# Mutating a helical minibinder against a metallo-beta-lactamase domain protein

The site on this metallo-beta-lactamase domain-containing protein from Gammaproteobacteria mixes exposed aromatic and aliphatic side chains with charges of both signs. A binder has to cover a greasy helix and neighbouring loops without burying polar groups that lack partners. The starting design is a three-helix minibinder of 88 residues. All structures and binding effects here are a model's plausible estimates, and none has been measured.

Target: MTLDPNTIQTAPTQDQRFRNEAPNTHSGEGNLPAILWRYVTERIPDKTPSQALPIQPMQLSATAEATPMLYKISHSTVLLQLNGQYWLTDPVFSKRASPSQWFGPKRFHALPIELENIPPLAGIILSHDHYDHLDKQSVVALASRTQKFIVPLGVDKHLIAWGIPKEKIITLNWWQTTEHQGVRFTATPAQHFSGRGLKDRNQTLWASWAIQSPELNIFFSGDSGYFDGFKKIGDKLGPFDLTLVETGAYDEMWADIHMQPEQSLRAHLDLQGQYLIPIHNSSFDLALHSWYDPLERIAAAAKAYAVPLLTPEFGQGINLNDLAHSPALNQGWWKSFLPKDRPEFEVVPVKLASNK

Starting binder: MTREEAFEELEDLQNRLAYLLRMMQGYGAEDTEDFEVVREMVDYLEDVAERARRDMENGNYDFGADEIQDYIDEIAEIVREYLERMRR

Predicted complex (target, then binder):
């Protein structure tokens, strides 16, 4: 199905670079030298865990079953069993989310499944080209057992350069839809950016995704700051049975690029989501906050606004036909792993739209 | 402090600055003096980390915990001087 050309809003461009719909309004403000001093000298307690985080080893059949399932593998790497097929988002199985495996952010938990044990995939869905979402080694290793790569504009050039056949790549602009194996994928706007080096900023598109099976409507945020586009997505493609919304790697300095956890909750509400899974946390040390701060804050926000929150352990299977009885619902696997001497945090109010 | 702990501190610092640099690109700051200062520190720390890693892999102790800490302290001093200059 092709969207009506009169309603399609393509990603804006300037000078052969993609742009966000809204200008940045919050990022980069303040005294950058003082912020840099904070980043060099400030010691954030518990940026990585002091003990091994729990994982549940994944045991997947070679052939996907009819029951829709979700497994959080890492950061933004989520395996879905939908419409009798396996699907994978933003695969990153390398130790470091970096151009180098010698330096850069290192994953601080074990993987619940090894790359070689990933079953045949109907598709891989990519949000954008950053190293914590697009890992060359992972994509190349999976290519021979993946039917399609569903990616934003320009990301196909990376895949082709790595030897992935063009025939396997479906490339979408914002609001464009494709259907594969009975599942519909719509690329939707996000407030972010792209680039893998120093001079390639925004030469590829970034996207969030609506993932629609015959039975389920799922949102995958990729990376995004908070913006009014979440309400537009909710109005056009919602309600969502489940939202997978980034919750981690935030700082006030880059609020247009990553959401504070309270904004992640607001995005879920704007999307008209029923159940929320926070992603983009608990895997890599990327910003000046503890490994548990995202989970503590989103759980407090979800409780305060009675939003059903699912926080699976890595590799814990979630039966998408029975979210109301999921063992991950309103639970906190991380709470028994919190350090004893941790700083107390303050609950930050969720700022809801005034027209509610 | 052990050499391993000092190396972890070095990696942590490099990771923080590299991510900051990436985020500065995200809001279009790559043509600023601030960006160049961060980029040069990231490049410097990459060189230091590579030398320390090779020293450790070769079983040498020529690049010990004190030497690693001295490089970390040097970055903090560079930033302090930069902050003082920009206040004027």
């Amino acid at each position: 199905m092709t969207l009506d050309p009169n309603t399609i809003q393509t990603a804006p461009t300037q000078d052969q670079r993609f742009r966000n719909e809204a200008p940045n309004t919050h990022s980069g403000e303040g005294n950058l030298p003082a912020i840099l001093w904070r980043y060099v000298t400030e010691r954030i307690p518990d940026k990585t865990p002091s003990q091994a985080l729990p994982i549940q080893p994944m045991q997947l059949s070679a052939t996907a079953e009819a029951t829709p399932m979700l497994y959080k593998i890492s950061h933004s790497t989520v395996l879905l069993q939908l419409n009798g097929q396996y699907w994978l988002t933003d695969p990153v199985f390398s130790k470091r989310a970096s151009p180098s495996q010698w330096f850069g952010p290192k994953r601080f938990h074990a993987l619940p499944i090894e790359l070689e044990n990933i079953p045949p995939l109907a598709g891989i869905i990519l949000s954008h080209d950053h190293y914590d979402h697009l890992d060359k080694q992972s994509v190349v290793a999976l290519a021979s057992r993946t039917q399609k790569f569903i990616v934003p504009l320009g990301v196909d050039k990376h895949l082709i350069a790595w030897g992935i056949p063009k025939e396997k790549i479906i490339t979408l602009n914002w609001w464009q839809t494709t259907e594969h194996q009975g599942v519909r994928f719509t690329a939707t706007p996000a407030q972010h950016f792209s680039g893998r080096g120093l001079k390639d900023r925004n030469q590829t598109l970034w996207a969030s995704w609506a993932i629609q099976s015959p039975e389920l409507n799922i949102f995958f945020s990729g990376d995004s700051g908070y913006f009014d586009g979440f309400k537009k997505i909710g109005d056009k493609l919602g309600p969502f049975d489940l939202t997978l919304v980034e919750t981690g790697a935030y700082d006030e300095m880059w609020a247009d690029i990553h959401m504070q956890p309270e904004q992640s909750l607001r995005a879920h509400l704007d999307l008209q989501g029923q159940y929320l899974i926070p992603i983009h946390n608990s895997s890599f040390d990327l910003a000046l906050h503890s490994w548990y701060d995202p989970l503590e804050r989103i759980a407090a926000a979800a409780k305060a606004y009675a939003v059903p929150l699912l926080t699976p352990e890595f590799g814990q299977g979630i039966n998408l036909n029975d979210l109301a009885h999921s063992p991950a619902l309103n639970q906190g696997w991380w709470k028994s792993f919190l350090p004893k001497d941790r700083p107390e945090f303050e609950v930050v109010p969720v700022k809801l739209a005034s027209n509610k | 402090m052990t050499r391993e702990e000092a190396f972890e501190e070095l990696e942590d610092l490099q990771n923080r600055l590299a991510y900051l640099l990436r985020m500065m690109q995200g809001y279009g700051a790559e043509d600023t003096e601030d960006f160049e200062v961060v980029r040069e520190m990231v490049d410097y720390l990459e060189d230091v980390a590579e030398r320390a890693r090779r020293d450790m892999e070769n079983g040498n102790y020529d690049f010990g915990a004190d030497e690693i800490q001295d490089y970390i302290d040097e970055i903090a001093e560079i930033v302090r001087e930069y902050l003082e200059r920009m206040r004027r």

Mutations are in the binder, and each mutant is compared with the current lead, initially the starting design.

## Tyr19→Phe/Arg53→His

Predicted binding is improved. In helix 1, Phe19 keeps the tyrosine's packing against target Trp254 and Leu286 but gives up its hydrogen bond to His258. In helix 2, His53 still lies against target Trp102, losing the arginine's hydrogen bond to that backbone and its charge clash with target Arg96. Relief of repulsion may explain the gain, although neither mutation is tested alone. Both enter the current lead.

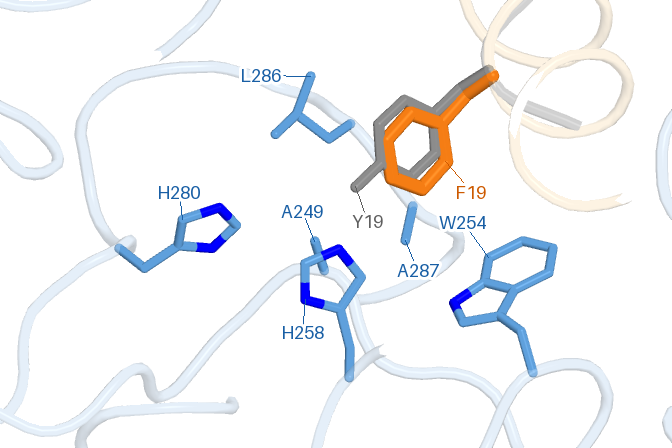
Tyr19→Phe near target Trp254, His258 and Leu286, with the old side chain gray, the new one orange and target residues blue. Each close-up shows one of several predicted models, with close polar atoms joined by dashes; only those that persist from model to model count as bonds in the text.

## Leu21→Pro/Glu57→Gln

This pair is predicted to weaken binding and is dropped. Leu21 only grazes target Leu198, but proline inside helix 1 removes a backbone hydrogen-bond donor and may distort the helix. Consistent with this, nearby contacts shift: binder Phe19 leaves target Trp254, and binder Gln25 loses its bond to target Gly197. In helix 2, Gln57 also retains little of the glutamate's contact with target Trp102.

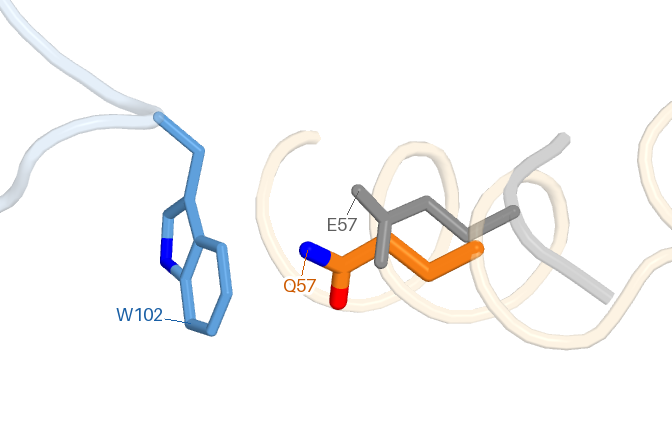
Glu57→Gln beside target Trp102.

## Glu57→Asp/Arg80→Tyr

Predicted binding is essentially unchanged, so the current lead stays. The shorter Asp57 hardly reaches target Trp102, while Tyr80 in helix 3 rests on target Trp37 as the arginine does. The contact from position 57 thus appears dispensable, which points toward proline as the liability in the previous mutant.

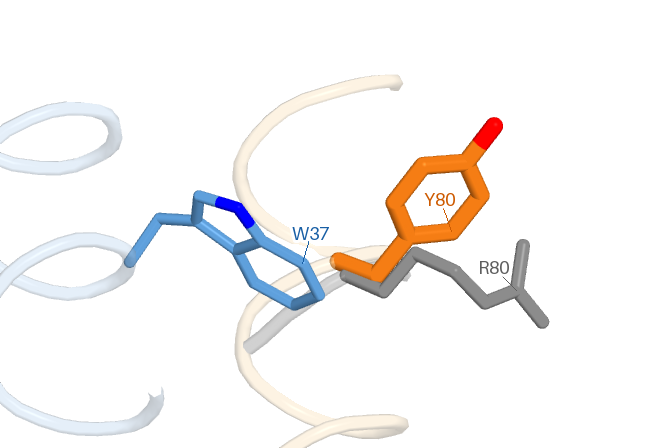
Arg80→Tyr beside target Trp37.

## Phe19→Tyr/Tyr27→Phe/Ile72→Leu

These mutations leave predicted binding about level and are not kept. Tyr19 regains its hydrogen bond to target His258. At the end of helix 1, Phe27 loses the tyrosine's hydrogen bonds to target Asp256, but stays against Trp254 and Ile257 and adds Gly28 and Met253. Position 72 in helix 3 has no lasting target contact with either side chain. Neither hydroxyl seems decisive, though opposing effects could cancel.

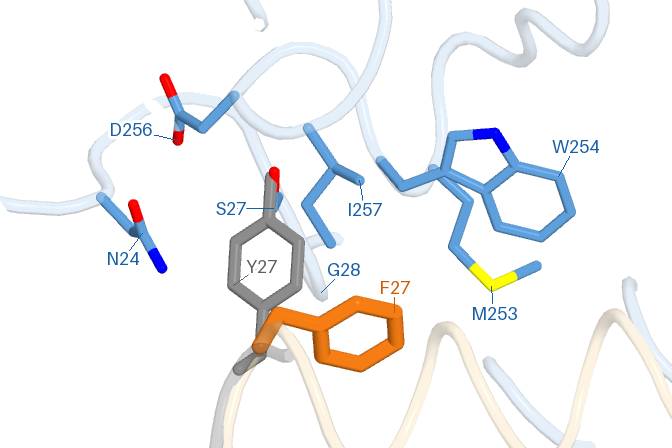
Tyr27→Phe among target Met253, Trp254, Asp256 and Ile257.

## Glu11→Trp/Arg80→Ile

The mutant is predicted to diminish binding and is set aside. Glu11 in helix 1 forms a salt bridge with target Arg96; tryptophan substitutes uncharged packing against Arg96 and Trp102. Ile80 preserves the contact with target Trp37. The lost charge pair is a plausible cause, but binder Tyr27 also loses its hydrogen bond to the target Asp256 side chain, and a cost from isoleucine cannot be excluded.

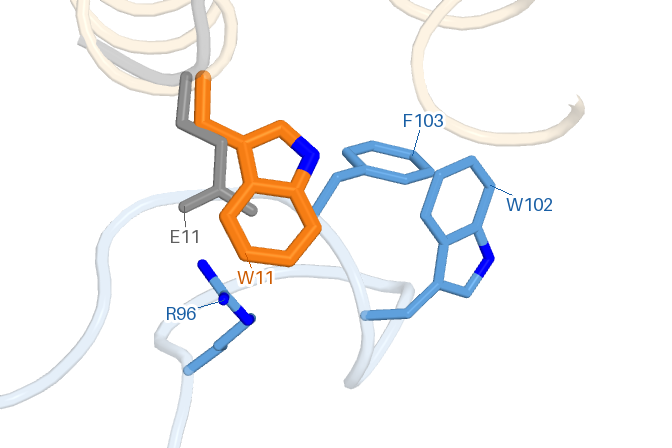
Glu11→Trp near target Arg96, Trp102 and Phe103.

## Glu8→Ala/Ala29→Leu/Asp34→Thr

Together, these are predicted to strengthen binding. Position 8 in helix 1 stays clear of the target. In the loop after that helix, Leu29 reaches target Gly28, which alanine does not. In helix 2, Thr34 keeps the aspartate's contact with target Leu32 and adds Leu36. A neutral, methyl-bearing side chain probably suits these leucines better than a carboxylate, but the individual contributions are unresolved. All three join the current lead.

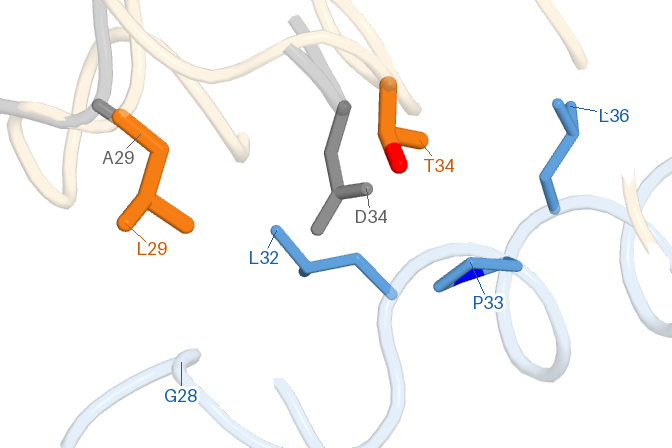
Asp34→Thr and Ala29→Leu near target Gly28, Leu32, Pro33 and Leu36.

## Gln25→Glu/Tyr27→Leu

No clear change in predicted binding results, and the pair is not retained. Glu25 in helix 1 loses the glutamine's hydrogen bonds with target Gly197 and Arg201. Leu27 cannot hydrogen-bond to target Asp256, but nestles against Met253, Trp254 and Ile257. As with phenylalanine, nonpolar packing at position 27 appears sufficient.

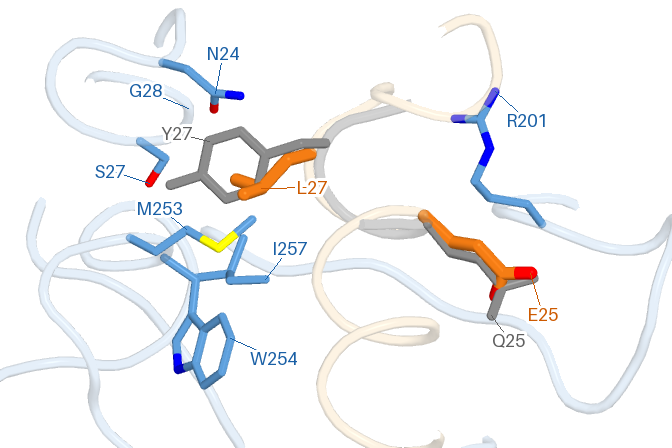
Tyr27→Leu and Gln25→Glu near target Arg201, Met253, Trp254 and Ile257.

## Gln14→Met/Glu50→Val

Predicted binding holds steady, and the current lead is retained. Met14 in helix 1 takes over the glutamine's contact with target Phe103. Position 50 in helix 2 switches from target Trp102 to Phe103 on becoming valine. Added hydrophobicity brings no evident gain here, perhaps because the methylene groups of the polar residues already cover these rings adequately.

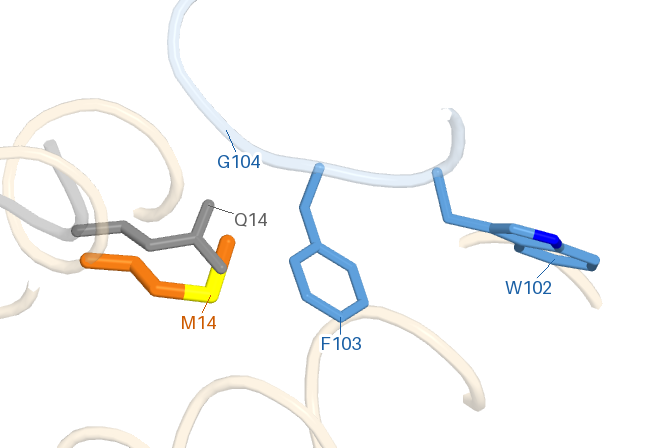
Gln14→Met beside target Trp102, Phe103 and Gly104.

## Arg54→Val

This mutation has no appreciable effect on predicted binding and is not adopted. Arg54 in helix 2 only brushes target Trp102, so little is lost when valine falls short of it.

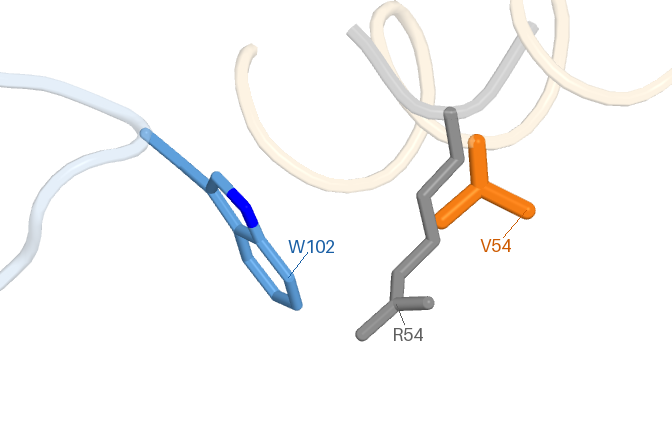
Arg54→Val near target Trp102.

## Arg22→Glu

Predicted binding is about the same despite the charge reversal, so Arg22 remains. Both side chains at this helix 1 position lie against target Phe193, and glutamate adds a hydrogen bond to His130. The shared packing may matter more than the sign of the charge.

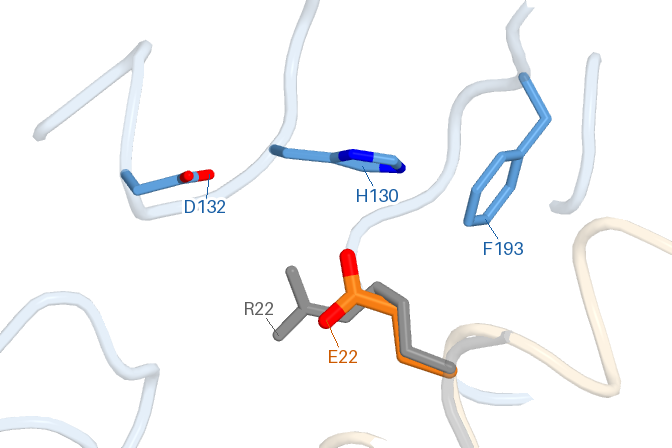
Arg22→Glu near target His130, Asp132 and Phe193.

## Leu17→Phe/Leu29→Ile/Glu46→Gln

Predicted binding is reduced, and the mutant is discarded. Phe17 in helix 1 presses on target Leu36 and Val40, which leucine scarcely reaches. Meanwhile, binder Leu13 loses target Val40, and binder Val38 and Met41 lose target Leu36, suggesting that the larger ring displaces its neighbours. Ile29 shifts from target Gly28 to Glu29 and Leu32, while Gln46 in helix 2 keeps the contact with target Phe103. Crowding is a likely but unproven cause.

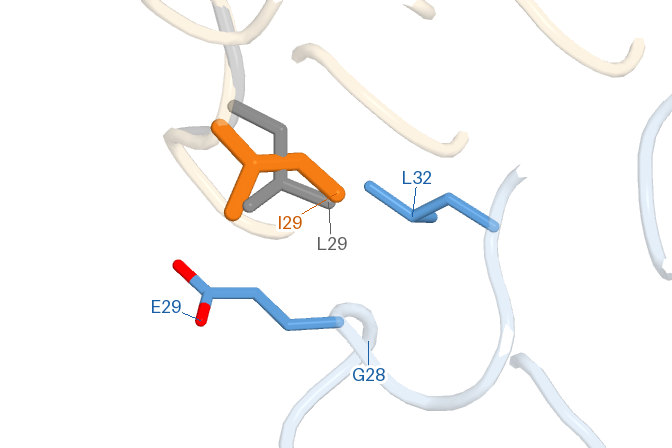
Leu29→Ile near target Gly28, Glu29 and Leu32.

## Arg54→Glu

The substitution leaves predicted binding effectively unaltered and is not carried forward. Glu54 lacks even the arginine's marginal contact with target Trp102, so its charge probably sits too far out to matter.

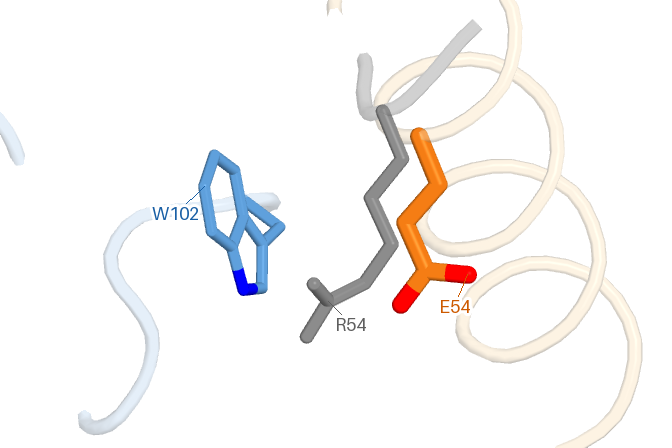
Arg54→Glu near target Trp102.

## Val79→Ser

This single mutation is predicted to boost binding and becomes part of the current lead. In helix 3, Val79 contacts target Leu36 and Trp37, whereas Ser79 contacts Trp37 and Val40. Binder Leu83 also gains target Ala34, although binder Thr34 loses target Leu36. A smaller, unbranched side chain may let the helices settle together more comfortably. The contacts reveal no hydrogen bond to the target that would explain the gain.

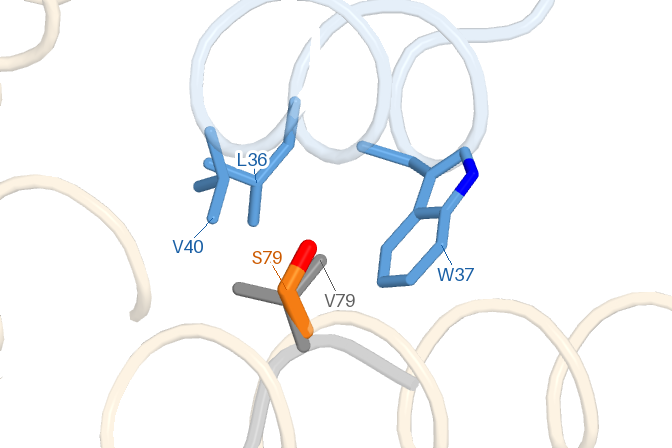
Val79→Ser beside target Leu36, Trp37 and Val40.

## Arg54→Val with Ser79 present

Predicted binding is again unchanged, and Arg54 stays. Neither arginine nor valine holds a stable target contact in this background.

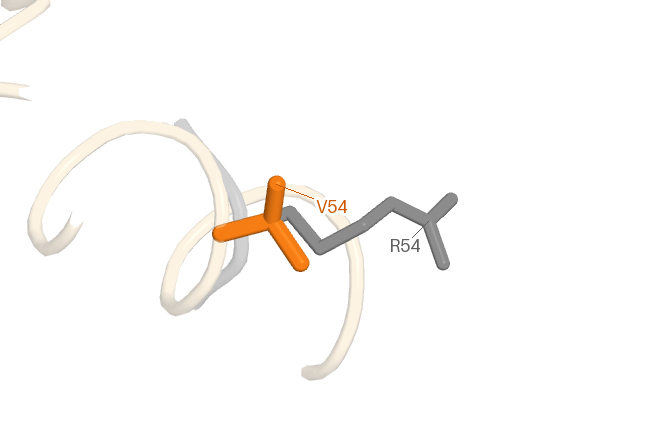
Arg54→Val, with no target residue near enough to be drawn.

## The resulting design and what the target favors

The best design carries Glu8→Ala/Tyr19→Phe/Ala29→Leu/Asp34→Thr/Arg53→His/Val79→Ser. Its predicted binding is greatly improved over the start, and its interface is modelled with confidence.

Final binder: MTREEAFAELEDLQNRLAFLLRMMQGYGLEDTETFEVVREMVDYLEDVAERAHRDMENGNYDFGADEIQDYIDEIAEISREYLERMRR

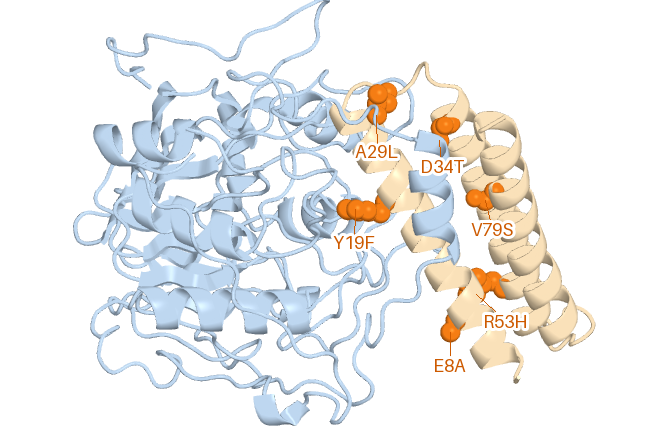
The final complex, with the target pale blue, the binder pale orange and side chains that differ from the start as orange spheres.

The predictions favor a nonpolar centre on binder helix 1. Phe19, Leu20 and Met23 together cover target Tyr39, Phe193, Trp254 and Leu286. Position 27 accepts a large aromatic or aliphatic side chain against target Trp254 and Ile257, and its hydrogen bonds appear optional.

The target helix running from Leu32 to Val40 seems to favor close fit over bulk. Binder Leu13, Val38, Met41, Ile75, Tyr82 and Leu83 supply hydrophobic cover, and small Ser79 is the only mutation predicted to help on its own. Neutral Thr34 and a loop leucine at position 29 are favored as part of a group.

Around target Arg96, the predictions favor keeping acidic Glu11 and using histidine rather than arginine at position 53, though both inferences come from combined mutants. Binder position 22 tolerates either charge, and position 54 is largely indifferent. The features to avoid, each seen alongside other mutations, are proline within helix 1, a bulky ring at position 17, and trading the Glu11 salt bridge for aromatic packing.